The binder covered a largely helical surface of the target, a DUF2059 domain-containing protein from a Betaproteobacteria bacterium. Leucine, isoleucine and methionine side chains made much of this surface hydrophobic, with charged and polar residues among them.

Target sequence: MFMTKQIISILCLVLSSSAAAQVPSAASVEALLVANRTESALAATVAQMEQMIRQNLAQATAGRTLTDQQKSSIETAPQRLLATVKDDLSWDALKPVYVAAYQQTLTQTEVDLLIQLYKSPAGAVLLDRVPVALQKSGAVVQARMPAVIEKIRAMILREIAAAKSSTK

The starting design was an 87-residue minibinder that met the target mainly through its first and third helices.

Starting sequence: MNEEELEFEILKRVLRRLAQELLEFMEELARELKSEELDEAAKIFKELIEKNPDFNLLTFIIFLEFFQIFIEMVVDYYEEENRRRRR

Every structure and binding outcome here came from computation, and none from measurement. Each variant was made from the best design so far, called the incumbent, and compared with it. Swaps always refer to binder residues.

## Variant 1: Y78L

Y78L was computed to be neutral, and the starting design remained the incumbent. On binder helix 3, the tyrosine had rested against target L66, Q70 and I74. The smaller leucine kept L66 and Q70 but no longer reached I74, suggesting that a nonaromatic hydrophobic side chain covered enough of this patch.

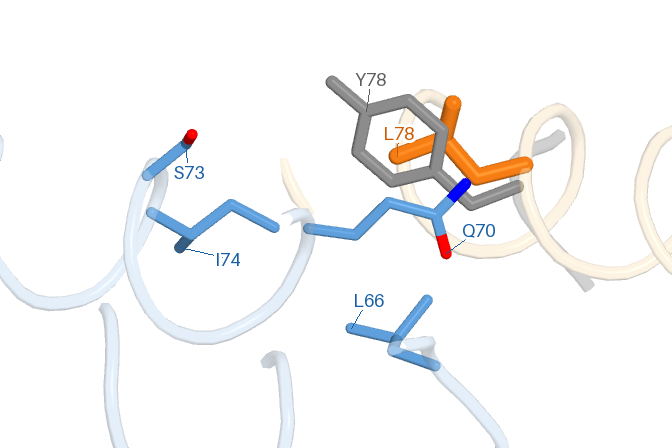
The Y78L swap, with the old side chain in gray, the new one in orange and target L66, Q70, S73 and I74 in blue. In every panel, a dashed line is a polar contact in that particular model; the text goes by what most predictions agree on, which may be fewer bonds.

## Variant 2: E3Q+E65K

E3Q+E65K was expected to be a weaker binder and was set aside. On binder helix 1, E3 had hydrogen-bonded to target N36, Y102 and Y118; of these bonds, glutamine kept only the one to Y118. On helix 3, E65 had formed a salt bridge with target R153 while lying against I149, I152 and I156, whereas lysine retained only I149. Placing a positive charge near an arginine was plausibly costly, but either swap could have caused the decline.

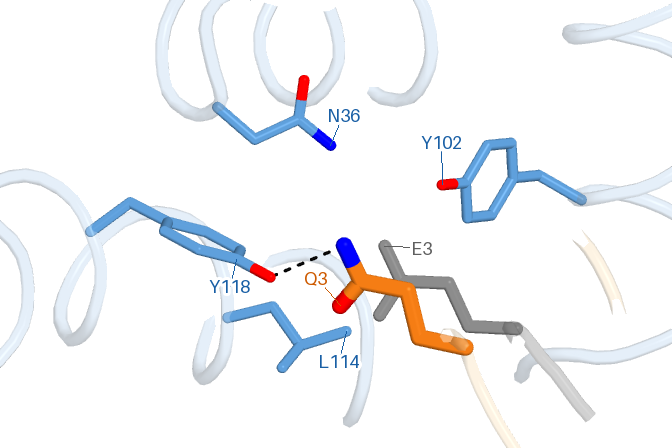
The E3Q swap with target N36, Y102, L114 and Y118.

## Variant 3: E21Y+N82T

Predicted binding was about the same with E21Y+N82T, and neither swap was kept. Tyrosine on binder helix 1 gave up the glutamate's salt bridge to target R80, but lay along L81, T84 and D88 and hydrogen-bonded to D88. On helix 3, threonine lost the asparagine's hydrogen bond to target Q70. The new interactions may have offset the lost ones.

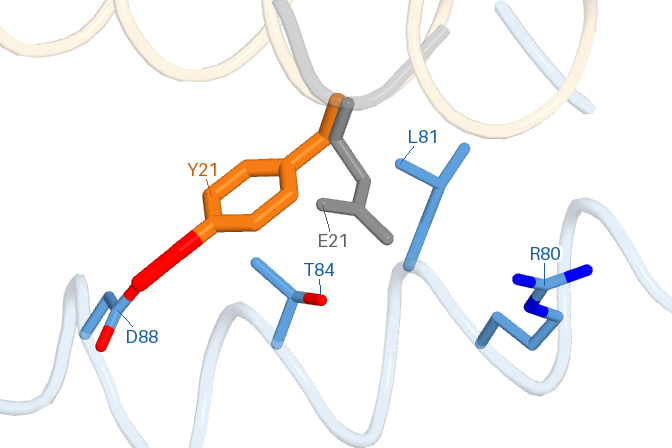
The E21Y swap beside target R80, L81, T84 and D88.

## Variant 4: Y78F

Y78F was computed to be neither favorable nor unfavorable, so the incumbent stood. Phenylalanine met target L66, Q70 and I74 just as tyrosine had. Since the two side chains differ only by a hydroxyl, that group appeared to add little at this patch.

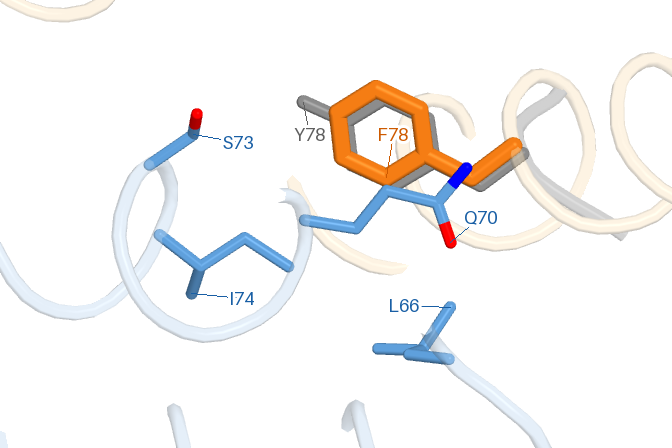
The Y78F swap with target L66, Q70, S73 and I74.

## Variant 5: E24A+E65D

The pair E24A+E65D was computed to be unfavorable and was dropped. Alanine on binder helix 1 removed a salt bridge to target R80. Aspartate at binder position 65 preserved the negative charge but, being one methylene shorter, lost the bridge to target R153 and only grazed I149 and I156. The backbone hydrogen bond between binder L64 and target N56 also disappeared. Together with variant 2, this suggested that position 65 needed both the charge and the reach of glutamate, although it was never changed alone.

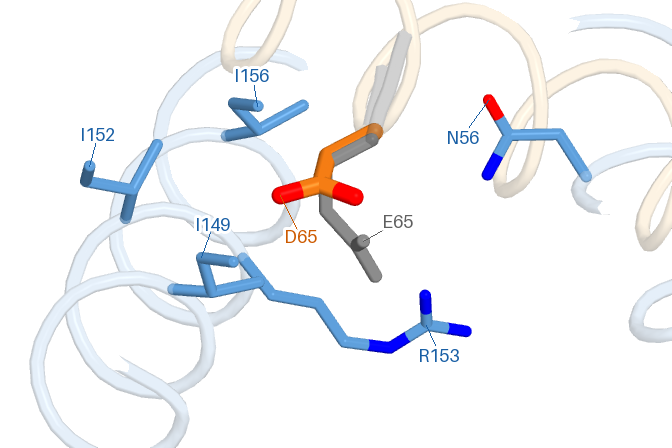
The E65D swap among target N56, I149, I152, R153 and I156.

## Variant 6: L6I+L57M

L6I+L57M was expected to be a stronger binder and became the incumbent. On binder helix 1, isoleucine kept the leucine's contacts with target A101 and Y102 and added T105. On helix 3, methionine lay against target M49, as leucine had. The branching of isoleucine may have suited the target helix better, or the flexible methionine may have settled more easily against its neighbor. Neither swap was isolated, so the gain belonged to the pair.

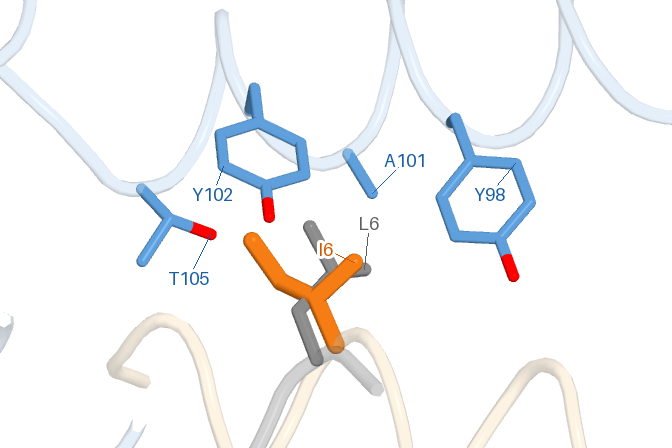
The L6I swap next to target Y98, A101, Y102 and T105.

## Variant 7: M1T+Q68L

With M1T+Q68L, the design was expected to be a weaker binder than the new incumbent, and both swaps were discarded. At the binder's N terminus, threonine lost the methionine's contact with target T105. On helix 3, Q68 had hydrogen-bonded to target N56 and Q59; leucine touched N56 and A60 but could not form those bonds. Binder E3 also lost its hydrogen bond to target Y102. Setting a nonpolar group against the target's amides was a plausible penalty, though the terminal swap may have contributed.

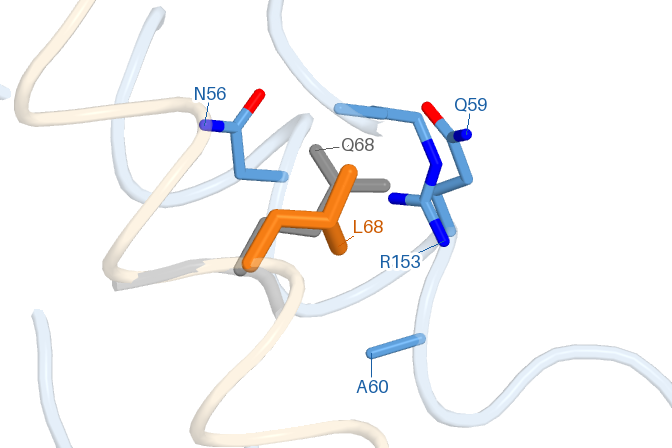
The Q68L swap with target N56, Q59, A60 and R153.

## Variant 8: L64A

On its own, L64A was computed to be favorable, and it joined L6I+L57M in the incumbent. The leucine on binder helix 3 had pressed against target M52, I53 and N56, while alanine kept only the backbone hydrogen bond to N56.

Contacts also shifted along binder helix 1. There, R17 gained target T84, E21 formed a salt bridge with target R80, and L22 reached target L81, while R17 and E21 left target V85 and F25 left target L81. The lost packing at position 64 did not itself explain the improvement. One possibility was that leucine had crowded the interface and alanine let the helices seat more comfortably.

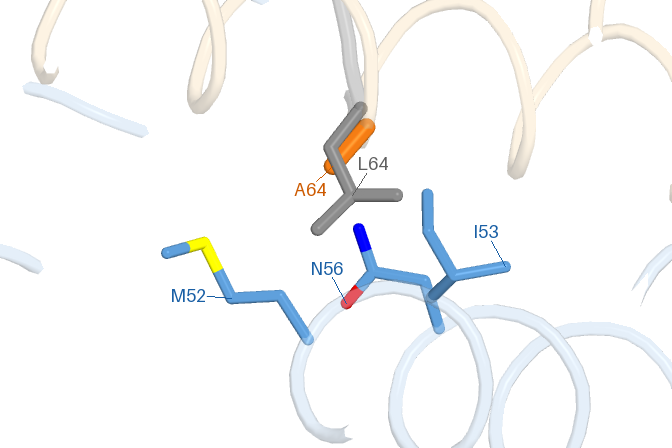
The L64A swap facing target M52, I53 and N56.

## Variant 9: I62M+V75I

I62M+V75I made no appreciable difference to predicted binding and was not adopted. Both swaps extended the reach of binder helix 3: methionine added target M155 to the existing contact with I152, and isoleucine added target T61 to R64 and L66. Elsewhere, binder E40 gained target A163 and binder Y78 lost target L66. Touching more of the target did not by itself improve the design.

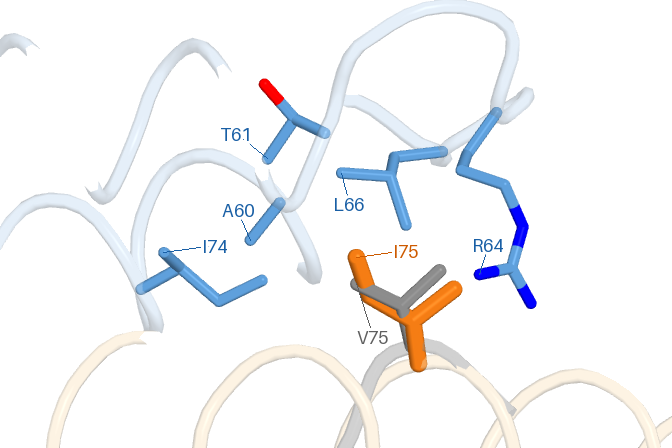
The V75I swap among target A60, T61, R64, L66 and I74.

## Variant 10: E37D+Y78F

The computed effect of E37D+Y78F was neutral, leaving the incumbent in place. On binder helix 2, aspartate preserved the glutamate's salt bridge with target K164, perhaps because the flexible lysine could accommodate a shorter partner. Phenylalanine again kept the tyrosine's contacts with target L66, Q70 and I74, in agreement with variant 4.

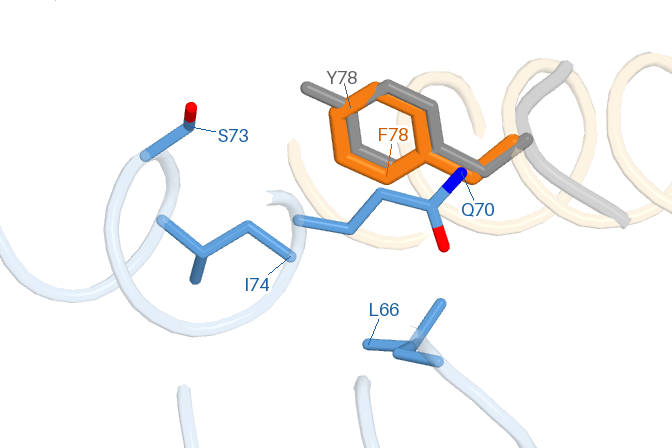
The Y78F swap beside target L66, Q70, S73 and I74.

## Variant 11: V14I+I62M

V14I+I62M was expected to be neither a stronger nor a weaker binder and was not carried forward. Valine on binder helix 1 had touched target L89, and isoleucine reached L94 as well. Methionine at binder position 62 again spanned target I152 and M155. Both hydrophobic sites seemed to have room for a longer side chain without rewarding it.

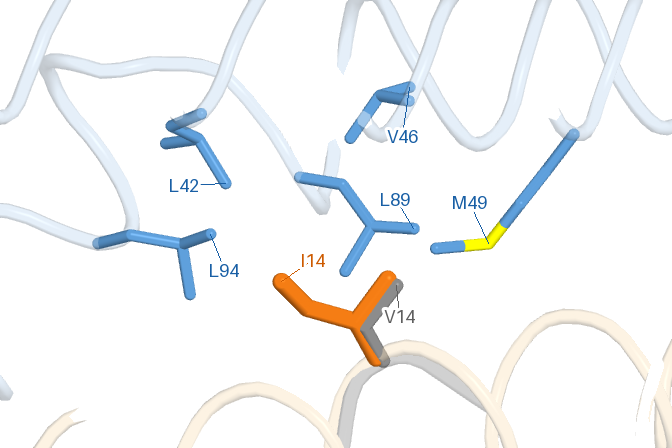
The V14I swap with target L42, V46, M49, L89 and L94.

## Variant 12: V14I+R17K

Combining V14I+R17K also gave a neutral prediction, and the incumbent was retained. This time isoleucine contacted target V46 and L94 in addition to L89. One turn along binder helix 1, lysine maintained the arginine's salt bridge to target D88 and its contacts with T84 and L89. Either long, positively charged side chain appeared adequate opposite this aspartate.

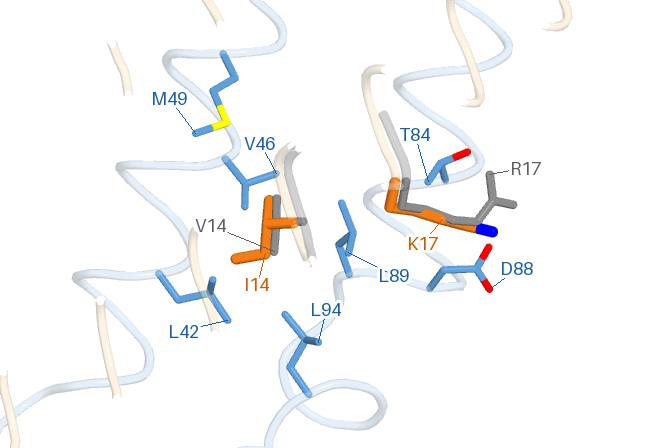
The V14I+R17K swaps with target L42, V46, M49, T84, D88, L89 and L94.

## Variant 13: E7R+Q68K

E7R+Q68K was expected to bind about as well as the incumbent, which stayed unchanged. On binder helix 1, E7 had hydrogen-bonded to target Y98, whereas arginine found no lasting partner. Lysine at binder position 68 lost the contact with target A60 but still lay against N56 and hydrogen-bonded to Q59. The contrast with leucine in variant 7 suggested that a hydrogen-bond donor mattered here, although both variants carried a second swap.

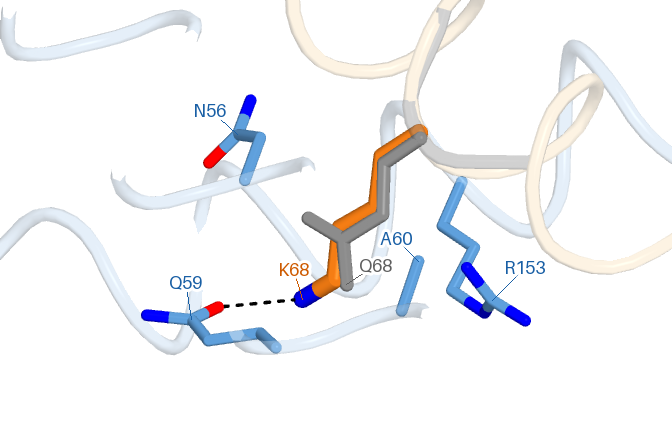
The Q68K swap near target N56, Q59, A60 and R153.

## Variant 14: L11I+R13M

L11I+R13M was computed to be neutral and was not kept. On binder helix 1, L11 had only skimmed target T45 and M49, and isoleucine made firmer contact with T45. Methionine gave up the arginine's contact with target V97 and merely brushed L94, while binder F67 lost target L57. These small gains and losses may have cancelled.

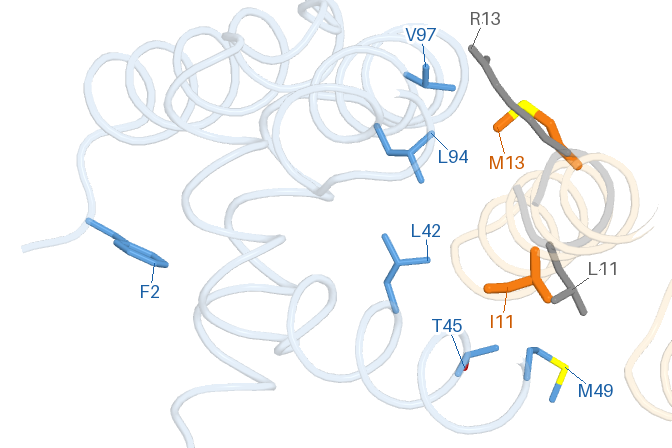
The L11I+R13M swaps with target F2, L42, T45, M49, L94 and V97.

## Variant 15: I44K

I44K left predicted binding essentially unchanged, and the incumbent stood. Isoleucine on binder helix 2 had rested on target E159, I160 and A163. Lysine kept only E159 but formed a salt bridge with it, while binder E7 lost its hydrogen bond to target Y98. The new charge pair may have compensated for the lost interactions.

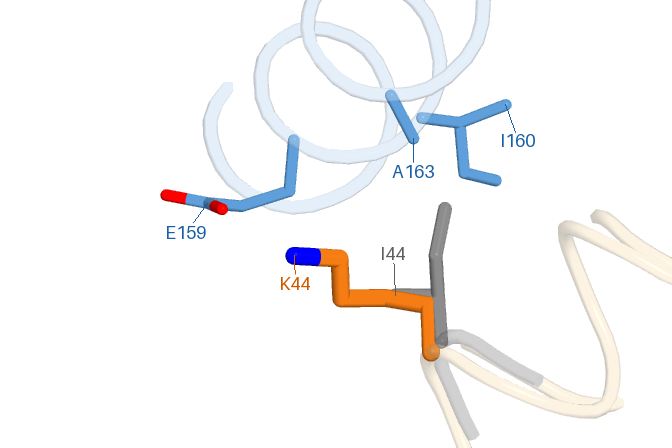
The I44K swap beside target E159, I160 and A163.

## The resulting design

The best design was variant 8, which carried L6I+L57M+L64A. It was expected to be a stronger binder than the starting design, and its interface was modelled with confidence.

Final sequence: MNEEEIEFEILKRVLRRLAQELLEFMEELARELKSEELDEAAKIFKELIEKNPDFNMLTFIIFAEFFQIFIEMVVDYYEEENRRRRR

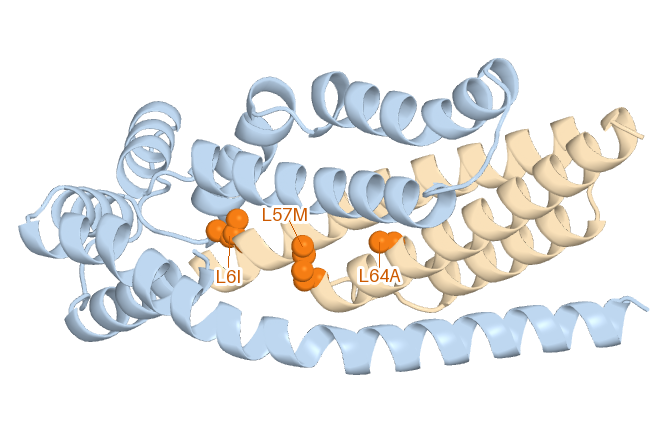
The whole final complex, with the target in pale blue, the binder in pale orange and the side chains changed by L6I+L57M+L64A as orange spheres.

## What the predictions favored

The predictions favored a hydrophobic face on binder helices 1 and 3, where fit seemed to matter more than bulk. Alanine was preferred to leucine at binder position 64, opposite target M52, I53 and N56. Binder I6, against target A101, Y102 and T105, and binder M57, against target M49, were favored as a pair. Binder positions 14, 62, 75 and 78 accepted other hydrophobic side chains without benefit.

Among polar positions, where the evidence came from paired swaps, the predictions favored keeping binder E3 near target N36 and Y118, binder E24 opposite target R80, and binder E65 beside target I149, I152 and R153, although the E65 salt bridge was absent from the final model. Glutamine or lysine served at binder position 68 as a donor to target Q59, arginine or lysine at position 17 against target D88, and either acid at position 37 against target K164. The changes to avoid were those found in the variants predicted to be weaker: reversing the charge at position 65 or shortening its side chain, placing a nonpolar residue at position 68, and giving up the contacts made by binder M1, E3 or E24.